# Minibinder variants against a hemerythrin domain-containing protein

The target was a hemerythrin domain-containing protein from Streptomyces.

Target sequence: MPTTTDAARPREVRTLADKLLEVHDWLREQLGHLRAEAAAHLDARAAHQGPGAPPAPGLGLQIRQRCLEFCDALTFHHTGEDEHVFPGVLEHHPDLREPLARLAAEHRDMARLKERLLALLDDITTTDPEEFRTEFDALAGLLTAHLDHEEGWLVPVLADVPFPPGPPS

Starting binder: MTSREELYAAIEREARRIAFEMLERGIDPERAADEALAALVARFFPDASEAEKRRIFDEYRRVFLEMLLASIAFYLPGREEEQ

In silico complex, binder last:
Amino acid sequence: MPTTTDAARPREVRTLADKLLEVHDWLREQLGHLRAEAAAHLDARAAHQGPGAPPAPGLGLQIRQRCLEFCDALTFHHTGEDEHVFPGVLEHHPDLREPLARLAAEHRDMARLKERLLALLDDITTTDPEEFRTEFDALAGLLTAHLDHEEGWLVPVLADVPFPPGPPS
Amino acid sequence: MTSREELYAAIEREARRIAFEMLERGIDPERAADEALAALVARFFPDASEAEKRRIFDEYRRVFLEMLLASIAFYLPGREEEQ
């Protein structure tokens, strides 16, 4: 089932599925920004042909700060899912127990992914560019696969939950 | 705007505030929501009896908790700066 039909345009929020996709679209966008910034840094490094011709001062620090903000947002998002979304879905869809447990286990893998991503960016000035790109793409692929996996299970059931809820009565 | 419409509008703002405070301080969101809703009911229905205030509280509690949980679970950093 296609799950991300609205990703290409501004998202109107009418259900909890729209809220999930809004956050996931934001996470994908931030990951894309990190990728573009890292690529620009590596290209600038190669164009100068030596350690004495660095990219603009502070560029590596800016990329690292963006990465820290991304990692914090990802952690908060996964915490909200583990503590609130998954239990709420399970209450109404007990047959989803095993897939939700797998998604929660993937959140623990994401904690290790965050550490690897930060370590990779710490070494951006010295790491072999091809080795850097290979590792970054592997990490980005793991995150993207998780987001896709989660959407496949959650969007169909969250699409039935109107948001915002109307006033009572 | 009626007092019920004002209450409903304020609940969305309070849910967002509590979600942010939970991120910063790790507070208990259900207790924070109950305290906030009681305060909002007192604010928008100052002349209601205690029995009527309790009835309004019970009426809006579920909606408040639903908004709060969505604000926590799908918190979007920095989106308000784009307005």
């Amino acid at each position: 089932m296609p799950t991300t039909t609205d990703a290409a345009r501004p998202r109107e929020v009418r259900t909890l599925a729209d809220k999930l996709l809004e956050v996931h679209d934001w996470l994908r966008e931030q990951l894309g920004h990190l990728r573009a910034e890292a690529a620009a840094h590596l290209d600038a490094r190669a164009a100068h042909q030596g350690p004495g011709a660095p990219p603009a001062p502070g560029l590596g620090l800016q990329i690292r700060q963006r990465c820290l903000e991304f990692c914090d947002a990802l952690t908060f998002h996964h915490t909200g899912e583990d503590e609130h979304v998954f239990p709420g879905v399970l209450e109404h869809h007990p047959d989803l127990r095993e897939p939700l447990a797998r998604l929660a286990a993937e959140h623990r893998d994401m904690a290790r992914l965050k550490e690897r991503l930060l370590a990779l960016l710490d070494d951006i000035t010295t790491t072999d560019p091809e080795e850097f790109r290979t590792e970054f793409d592997a990490l980005a692929g793991l995150l993207t696969a998780h987001l896709d996996h989660e959407e496949g299970w959650l969007v169909p059931v969250l699409a039935d939950v109107p948001f915002p809820p109307g006033p009572p009565s | 705007m009626t007092s019920r419409e004002e209450l409903y509008a304020a609940i969305e703002r309070e849910a967002r505030r509590i979600a942010f405070e939970m991120l910063e301080r790790g507070i208990d969101p259900e207790r924070a929501a109950d305290e906030a809703l009681a305060a909002l009911v007192a604010r928008f229905f100052p002349d209601a009896s205690e029995a009527e205030k309790r009835r309004i509280f019970d009426e809006y509690r579920r909606v408040f908790l639903e908004m709060l949980l969505a604000s926590i679970a799908f918190y979007l950093p920095g989106r308000e700066e784009e307005q």

All structures and binding outcomes described here were predicted by a model, not measured.

## Glu59Ser + Phe74Asp

Both replacements fell in the binder's third helix, where Glu59 rested against target Pro168 and Phe74 nestled among target Leu16, Lys19, Leu20 and Val85. The variant ranked far lower than the starting design, which remained the current lead.

The model could not place it reliably. Burying a charged aspartate in a mostly hydrophobic pocket was probably costly, though neither replacement was tested alone.

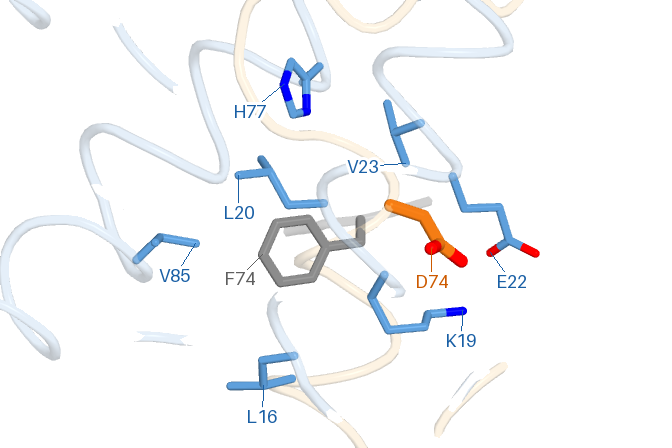
Phe74Asp overlaid on the earlier pose, with the old side chain gray, the new one orange, and target residues including Leu16, Lys19, Leu20 and Val85 blue. Each close-up shows one of several predicted models, with close polar atoms joined by dashes; the discussion ignores those that don't recur across predictions.

## Tyr75Thr

Binder Tyr75, in the loop after the third helix, lay against target Phe76. With threonine there, the design ranked lower.

No dependable pose emerged, but a short threonine probably could not replace the contact between two aromatic rings.

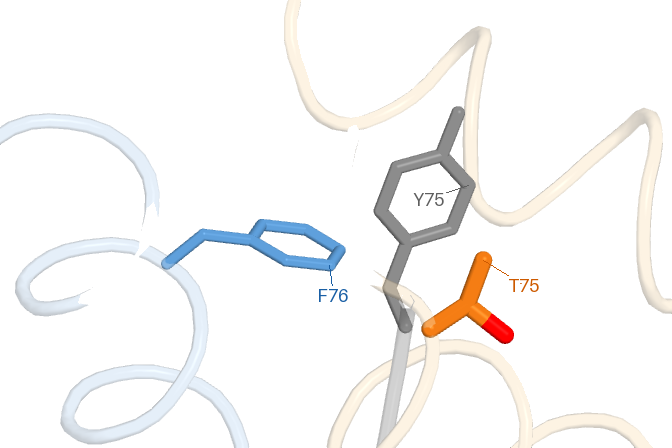
Tyr75Thr beside target Phe76.

## Ala73Gln + Phe74Asp

The backbone of binder Ala73 hydrogen-bonded to target His77, while neighboring Phe74 occupied the pocket around target Leu16 and Val85. This pair ranked far lower than the current lead.

Its placement was uncertain. Two poor results with Asp74 cast suspicion on that residue, leaving the glutamine's effect unknown.

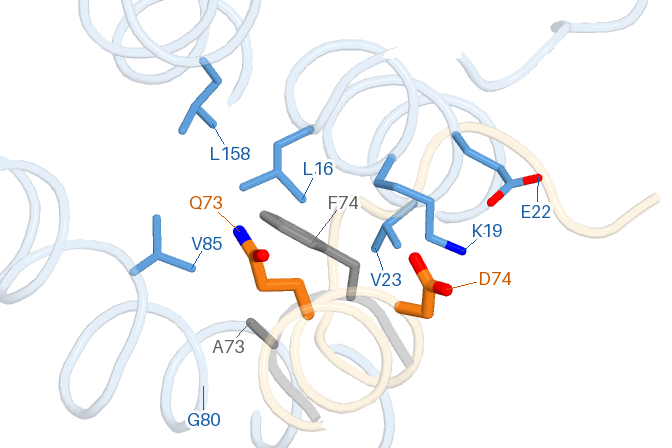
Ala73Gln + Phe74Asp overlaid on the earlier pose, near target Leu16, Lys19, Gly80 and Val85.

## Tyr8Ser + Ile72Ser

In the binder's first helix, Tyr8 hydrogen-bonded to the backbone of target Pro165 and lay along Gly166 and Pro167. Binder Ile72 only grazed target Phe76 and His84. The double serine variant ranked far lower.

The model settled on no convincing arrangement. Serine likely lacked the reach to hold the target's proline-rich loop, although losing isoleucine may also have mattered.

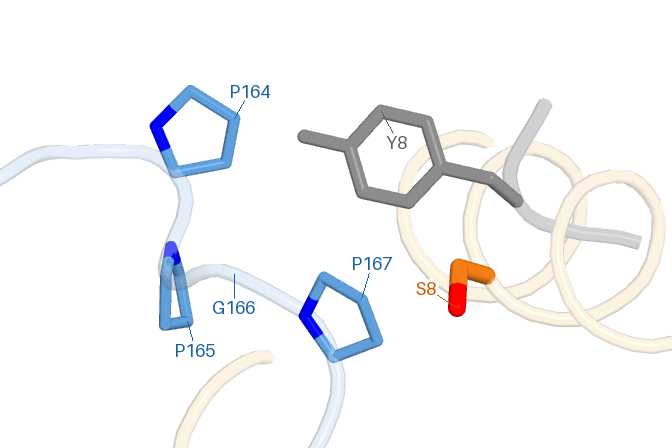
Tyr8Ser beside the target loop from Pro164 to Pro167.

## Glu12Val + Leu23Tyr

Both positions sat in the binder's first helix. Glu12 had no consistent target contact, and Leu23 touched target Phe76. The variant ranked far higher and became the current lead.

Tyr23 covered target Ala73 as well as Phe76, while Val12 found no steady partner. Elsewhere, binder Met67 gained target Phe163, and binder Leu76 lost target Val23. The broad tyrosine ring plausibly suited this helical surface, but this pair alone could not assign the credit.

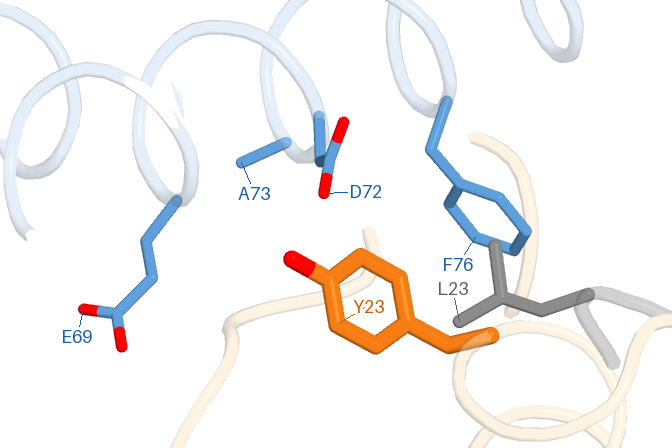
Leu23Tyr with target Glu69, Asp72, Ala73 and Phe76.

## Met22Trp

Binder Met22, next to the new tyrosine, also leaned on target Phe76. Tryptophan in its place ranked far lower.

Trp22 still reached that ring, but binder Ile72 and Tyr75 both lost contact with it. The rigid, bulky indole seemed to crowd a site that flexible methionine could share.

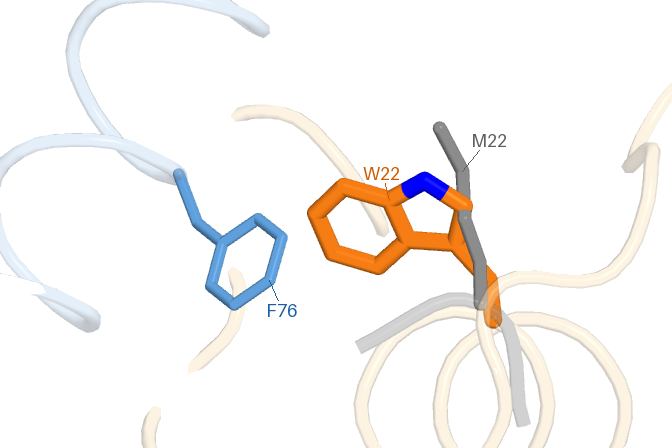
Met22Trp beside target Phe76.

## Leu76Ile

In the current lead, the binder's loop residue Leu76 touched target Trp26. Swapping it for isoleucine ranked higher, and the replacement was carried forward.

Ile76 met target Glu22 and Val23 along with Trp26. Binder Phe74 also gained target Val23, and binder Pro77 gained target Ala73. Branching closer to the backbone may have seated the loop more snugly against the target's helices.

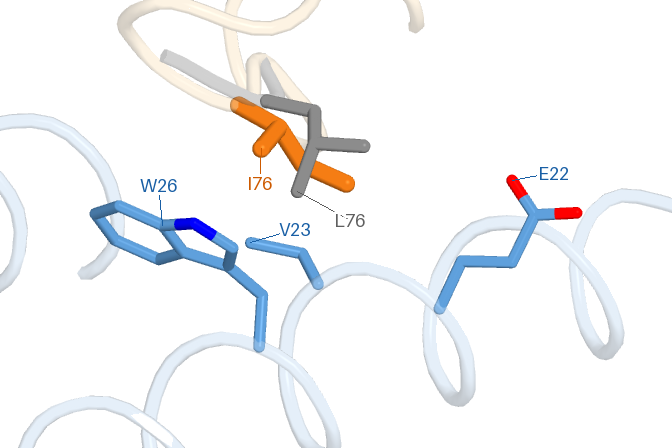
Leu76Ile with target Glu22, Val23 and Trp26.

## Leu69His

Leu69, on the binder's third helix, rested on target His84. The histidine variant ranked higher and took over as the current lead.

His69 kept the same partner, while binder Val63 gained target Pro165 and binder Met67 lost target Pro164. A flat, polar ring perhaps matched the target histidine better than an aliphatic side chain did.

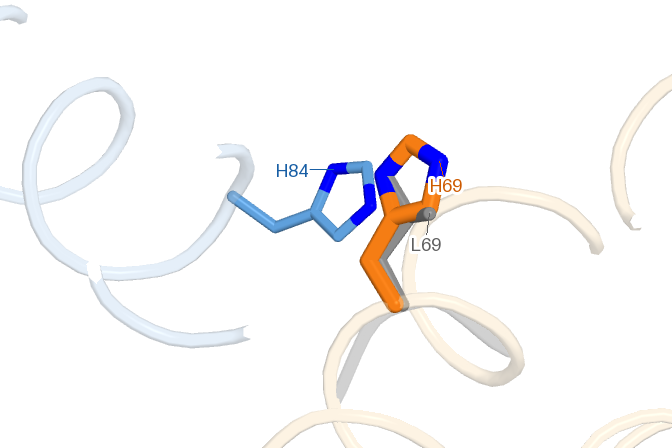
Leu69His beside target His84.

## Glu59Leu + Phe74Leu

Binder Glu59 still touched target Pro168, and Phe74 now sat among target Leu16, Lys19, Leu20, Val23, His77 and Val85. With leucine at both positions, the design ranked far lower.

The binder adopted a different pose. Leu59 landed on target Trp26, Glu69 and Ala73, and Leu74 on target Leu16, Val85, Gly88 and Val161. Leucine may have underfilled the phenylalanine's pocket, or a new greasy patch at position 59 may have favored another orientation.

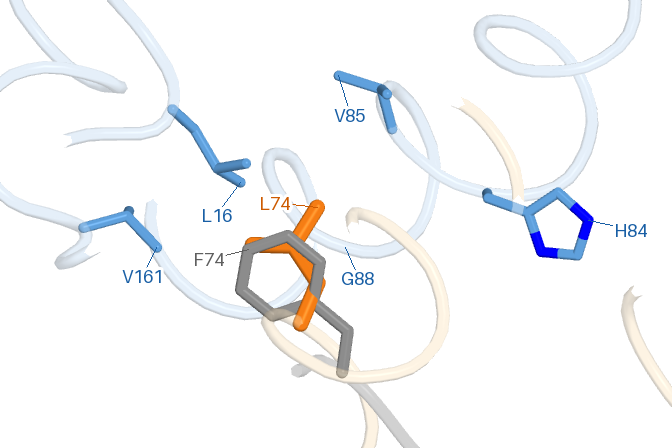
Phe74Leu with the old binder overlaid on the new pose, near target Leu16, His84, Val85, Gly88 and Val161.

## Tyr23Met + Val63Tyr

Binder Tyr23 covered target Ala73 and Phe76, while Val63, on the third helix, touched target Pro165 and Pro168. The combination ranked far lower than the current lead.

Met23 kept target Phe76 but traded Ala73 for Asp72, and Tyr63 retained both prolines. Binder Tyr8 shifted its hydrogen bond from target Gly166 to Pro165, and binder Met67 regained target Pro164. Either the missing ring at position 23 or added bulk against the target loop could have been responsible.

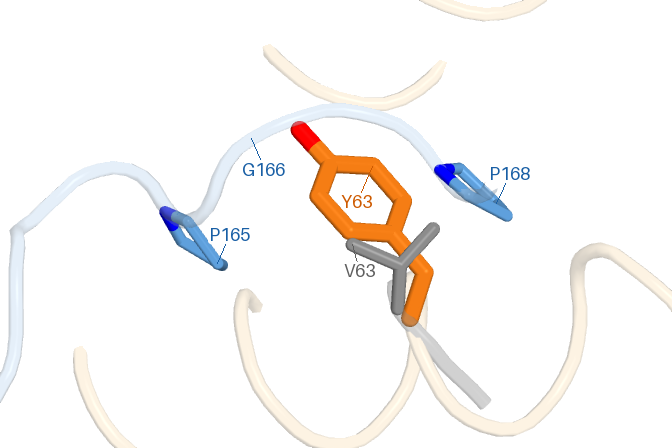
Val63Tyr with target Pro165, Gly166 and Pro168.

## Tyr23Val + Ala73Thr

This variant again replaced the tyrosine facing target Ala73 and Phe76. It also changed the binder's own Ala73, which touched target Gly80 and hydrogen-bonded to His77. It ranked lower.

Val23 reached only target Phe76, which binder Ile72 and Tyr75 no longer touched. Thr73 kept the alanine's contacts and added target Glu81 and Val85, and binder His69 gained a hydrogen bond to target His84. Thinner packing around Phe76 may have outweighed those additions.

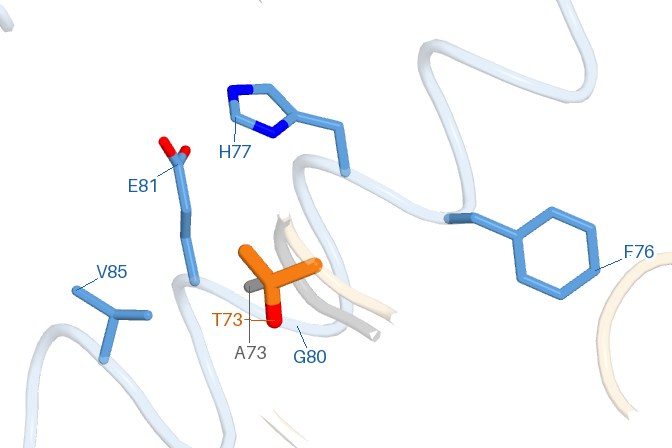
Binder Ala73Thr with target Phe76, His77, Gly80, Glu81 and Val85.

## Val12Glu

Binder Val12, which had no lasting target contact, was returned to the original glutamate. The ranking stayed about the same, and the current lead kept valine.

Glu12 merely brushed target Pro164. This reversal suggested that Leu23Tyr had supplied most of the earlier pair's gain.

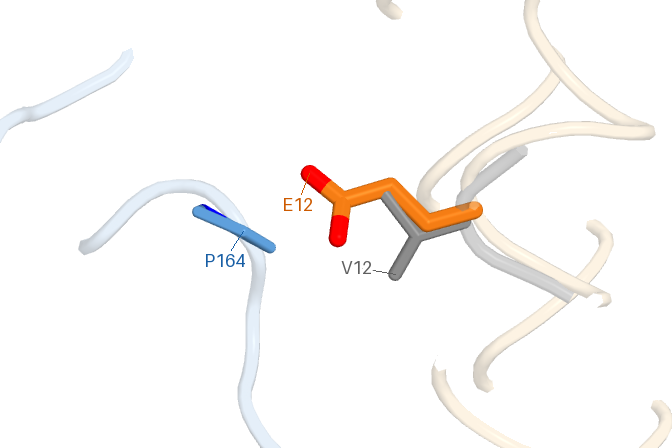
Val12Glu near target Pro164.

## His69Ile

Binder His69, lying against target His84, was replaced by isoleucine. The result ranked lower.

Ile69 still touched His84, but binder Val63 lost target Pro165 and binder Met67 regained target Pro164. That undid the shifts seen with Leu69His, hinting that histidine influenced how the third helix sat.

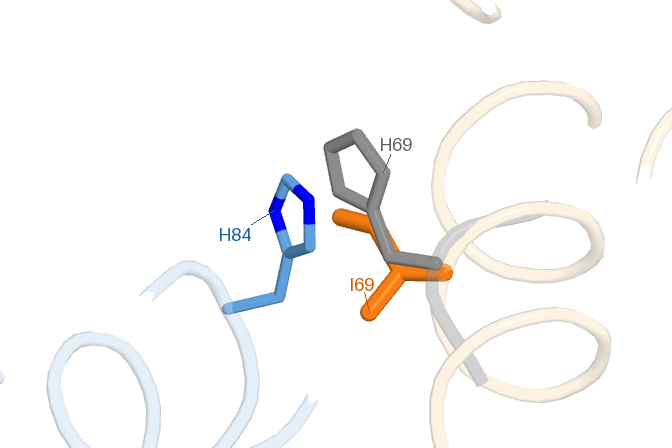
His69Ile beside target His84.

## His69Val + Arg79Glu

Here the histidine facing target His84 changed together with binder Arg79, a loop residue with no stable target partner in the current lead. The variant ranked lower.

Val69 stayed on His84, Glu79 made no steady contact, and binder Val63 again lost target Pro165. This fitted a preference for histidine over aliphatic residues, though the charge reversal could have contributed.

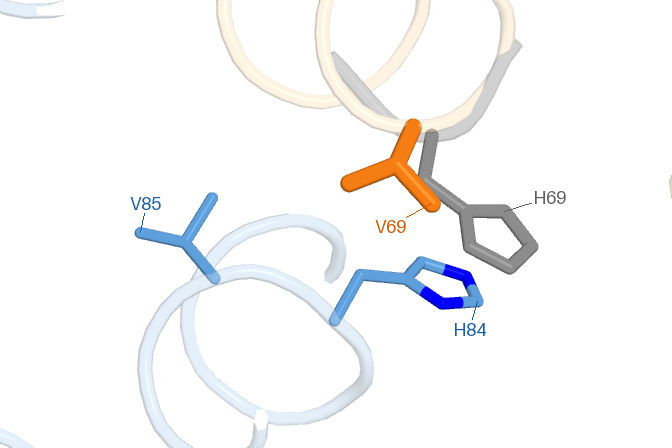
His69Val with target His84 and Val85.

## Arg79Trp

Binder Arg79 had formed a salt bridge with target Glu22 in the starting design, but not in the current lead. Tryptophan there left the ranking essentially unchanged and was not kept.

Trp79 did settle against target Trp26. The contacts did not explain why this brought no gain.

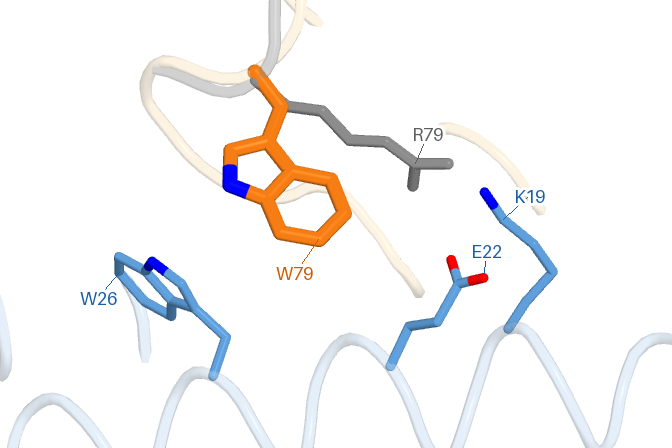
Arg79Trp with target Lys19, Glu22 and Trp26.

## Glu12Val + Leu23Tyr + Leu69His + Leu76Ile

The best design overall carried these four replacements. It ranked far higher than the start, and its interface was predicted with confidence.

Final binder: MTSREELYAAIVREARRIAFEMYERGIDPERAADEALAALVARFFPDASEAEKRRIFDEYRRVFLEMLHASIAFYIPGREEEQ

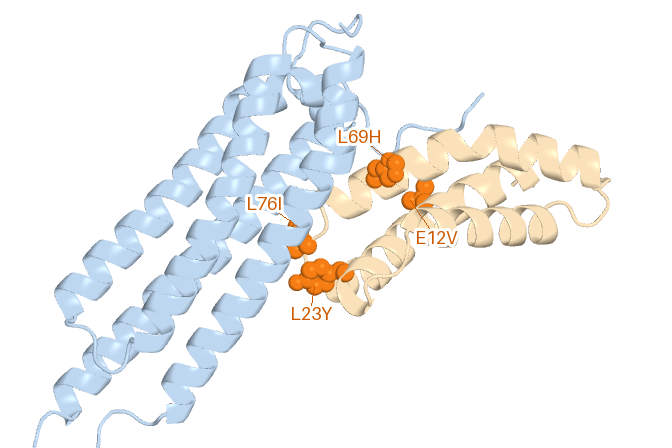
The whole final complex, with the target pale blue, the binder pale orange, and side chains that differ from the start as orange spheres.

## What this target wants from a binder

The predictions favored phenylalanine at binder position 74, in the pocket lined by target Leu16, Leu20, Val23 and Val85. Around target Phe76, they favored a shared cluster of binder Met22, Tyr23, Ile72 and Tyr75, with aromatic rings at 23 and 75. Isoleucine was preferred at binder position 76, facing target Val23 and Trp26, and histidine at 69, facing target His84.

The top-ranked model also kept a small alanine at binder position 73, its backbone bonded to target His77. Binder Tyr8, Glu59, Tyr60, Val63, Met67 and Ala70 lined the target's proline-rich loop. Binder positions 12 and 79 tolerated the single replacements tried.

The predictions argued against tryptophan at binder position 22, threonine at 75 and aliphatic residues at 69. Variants that replaced Phe74 or Tyr23, shrank Tyr8 and Ile72, or enlarged Val63 or Ala73 were also disfavored, although those binder changes were only seen in pairs.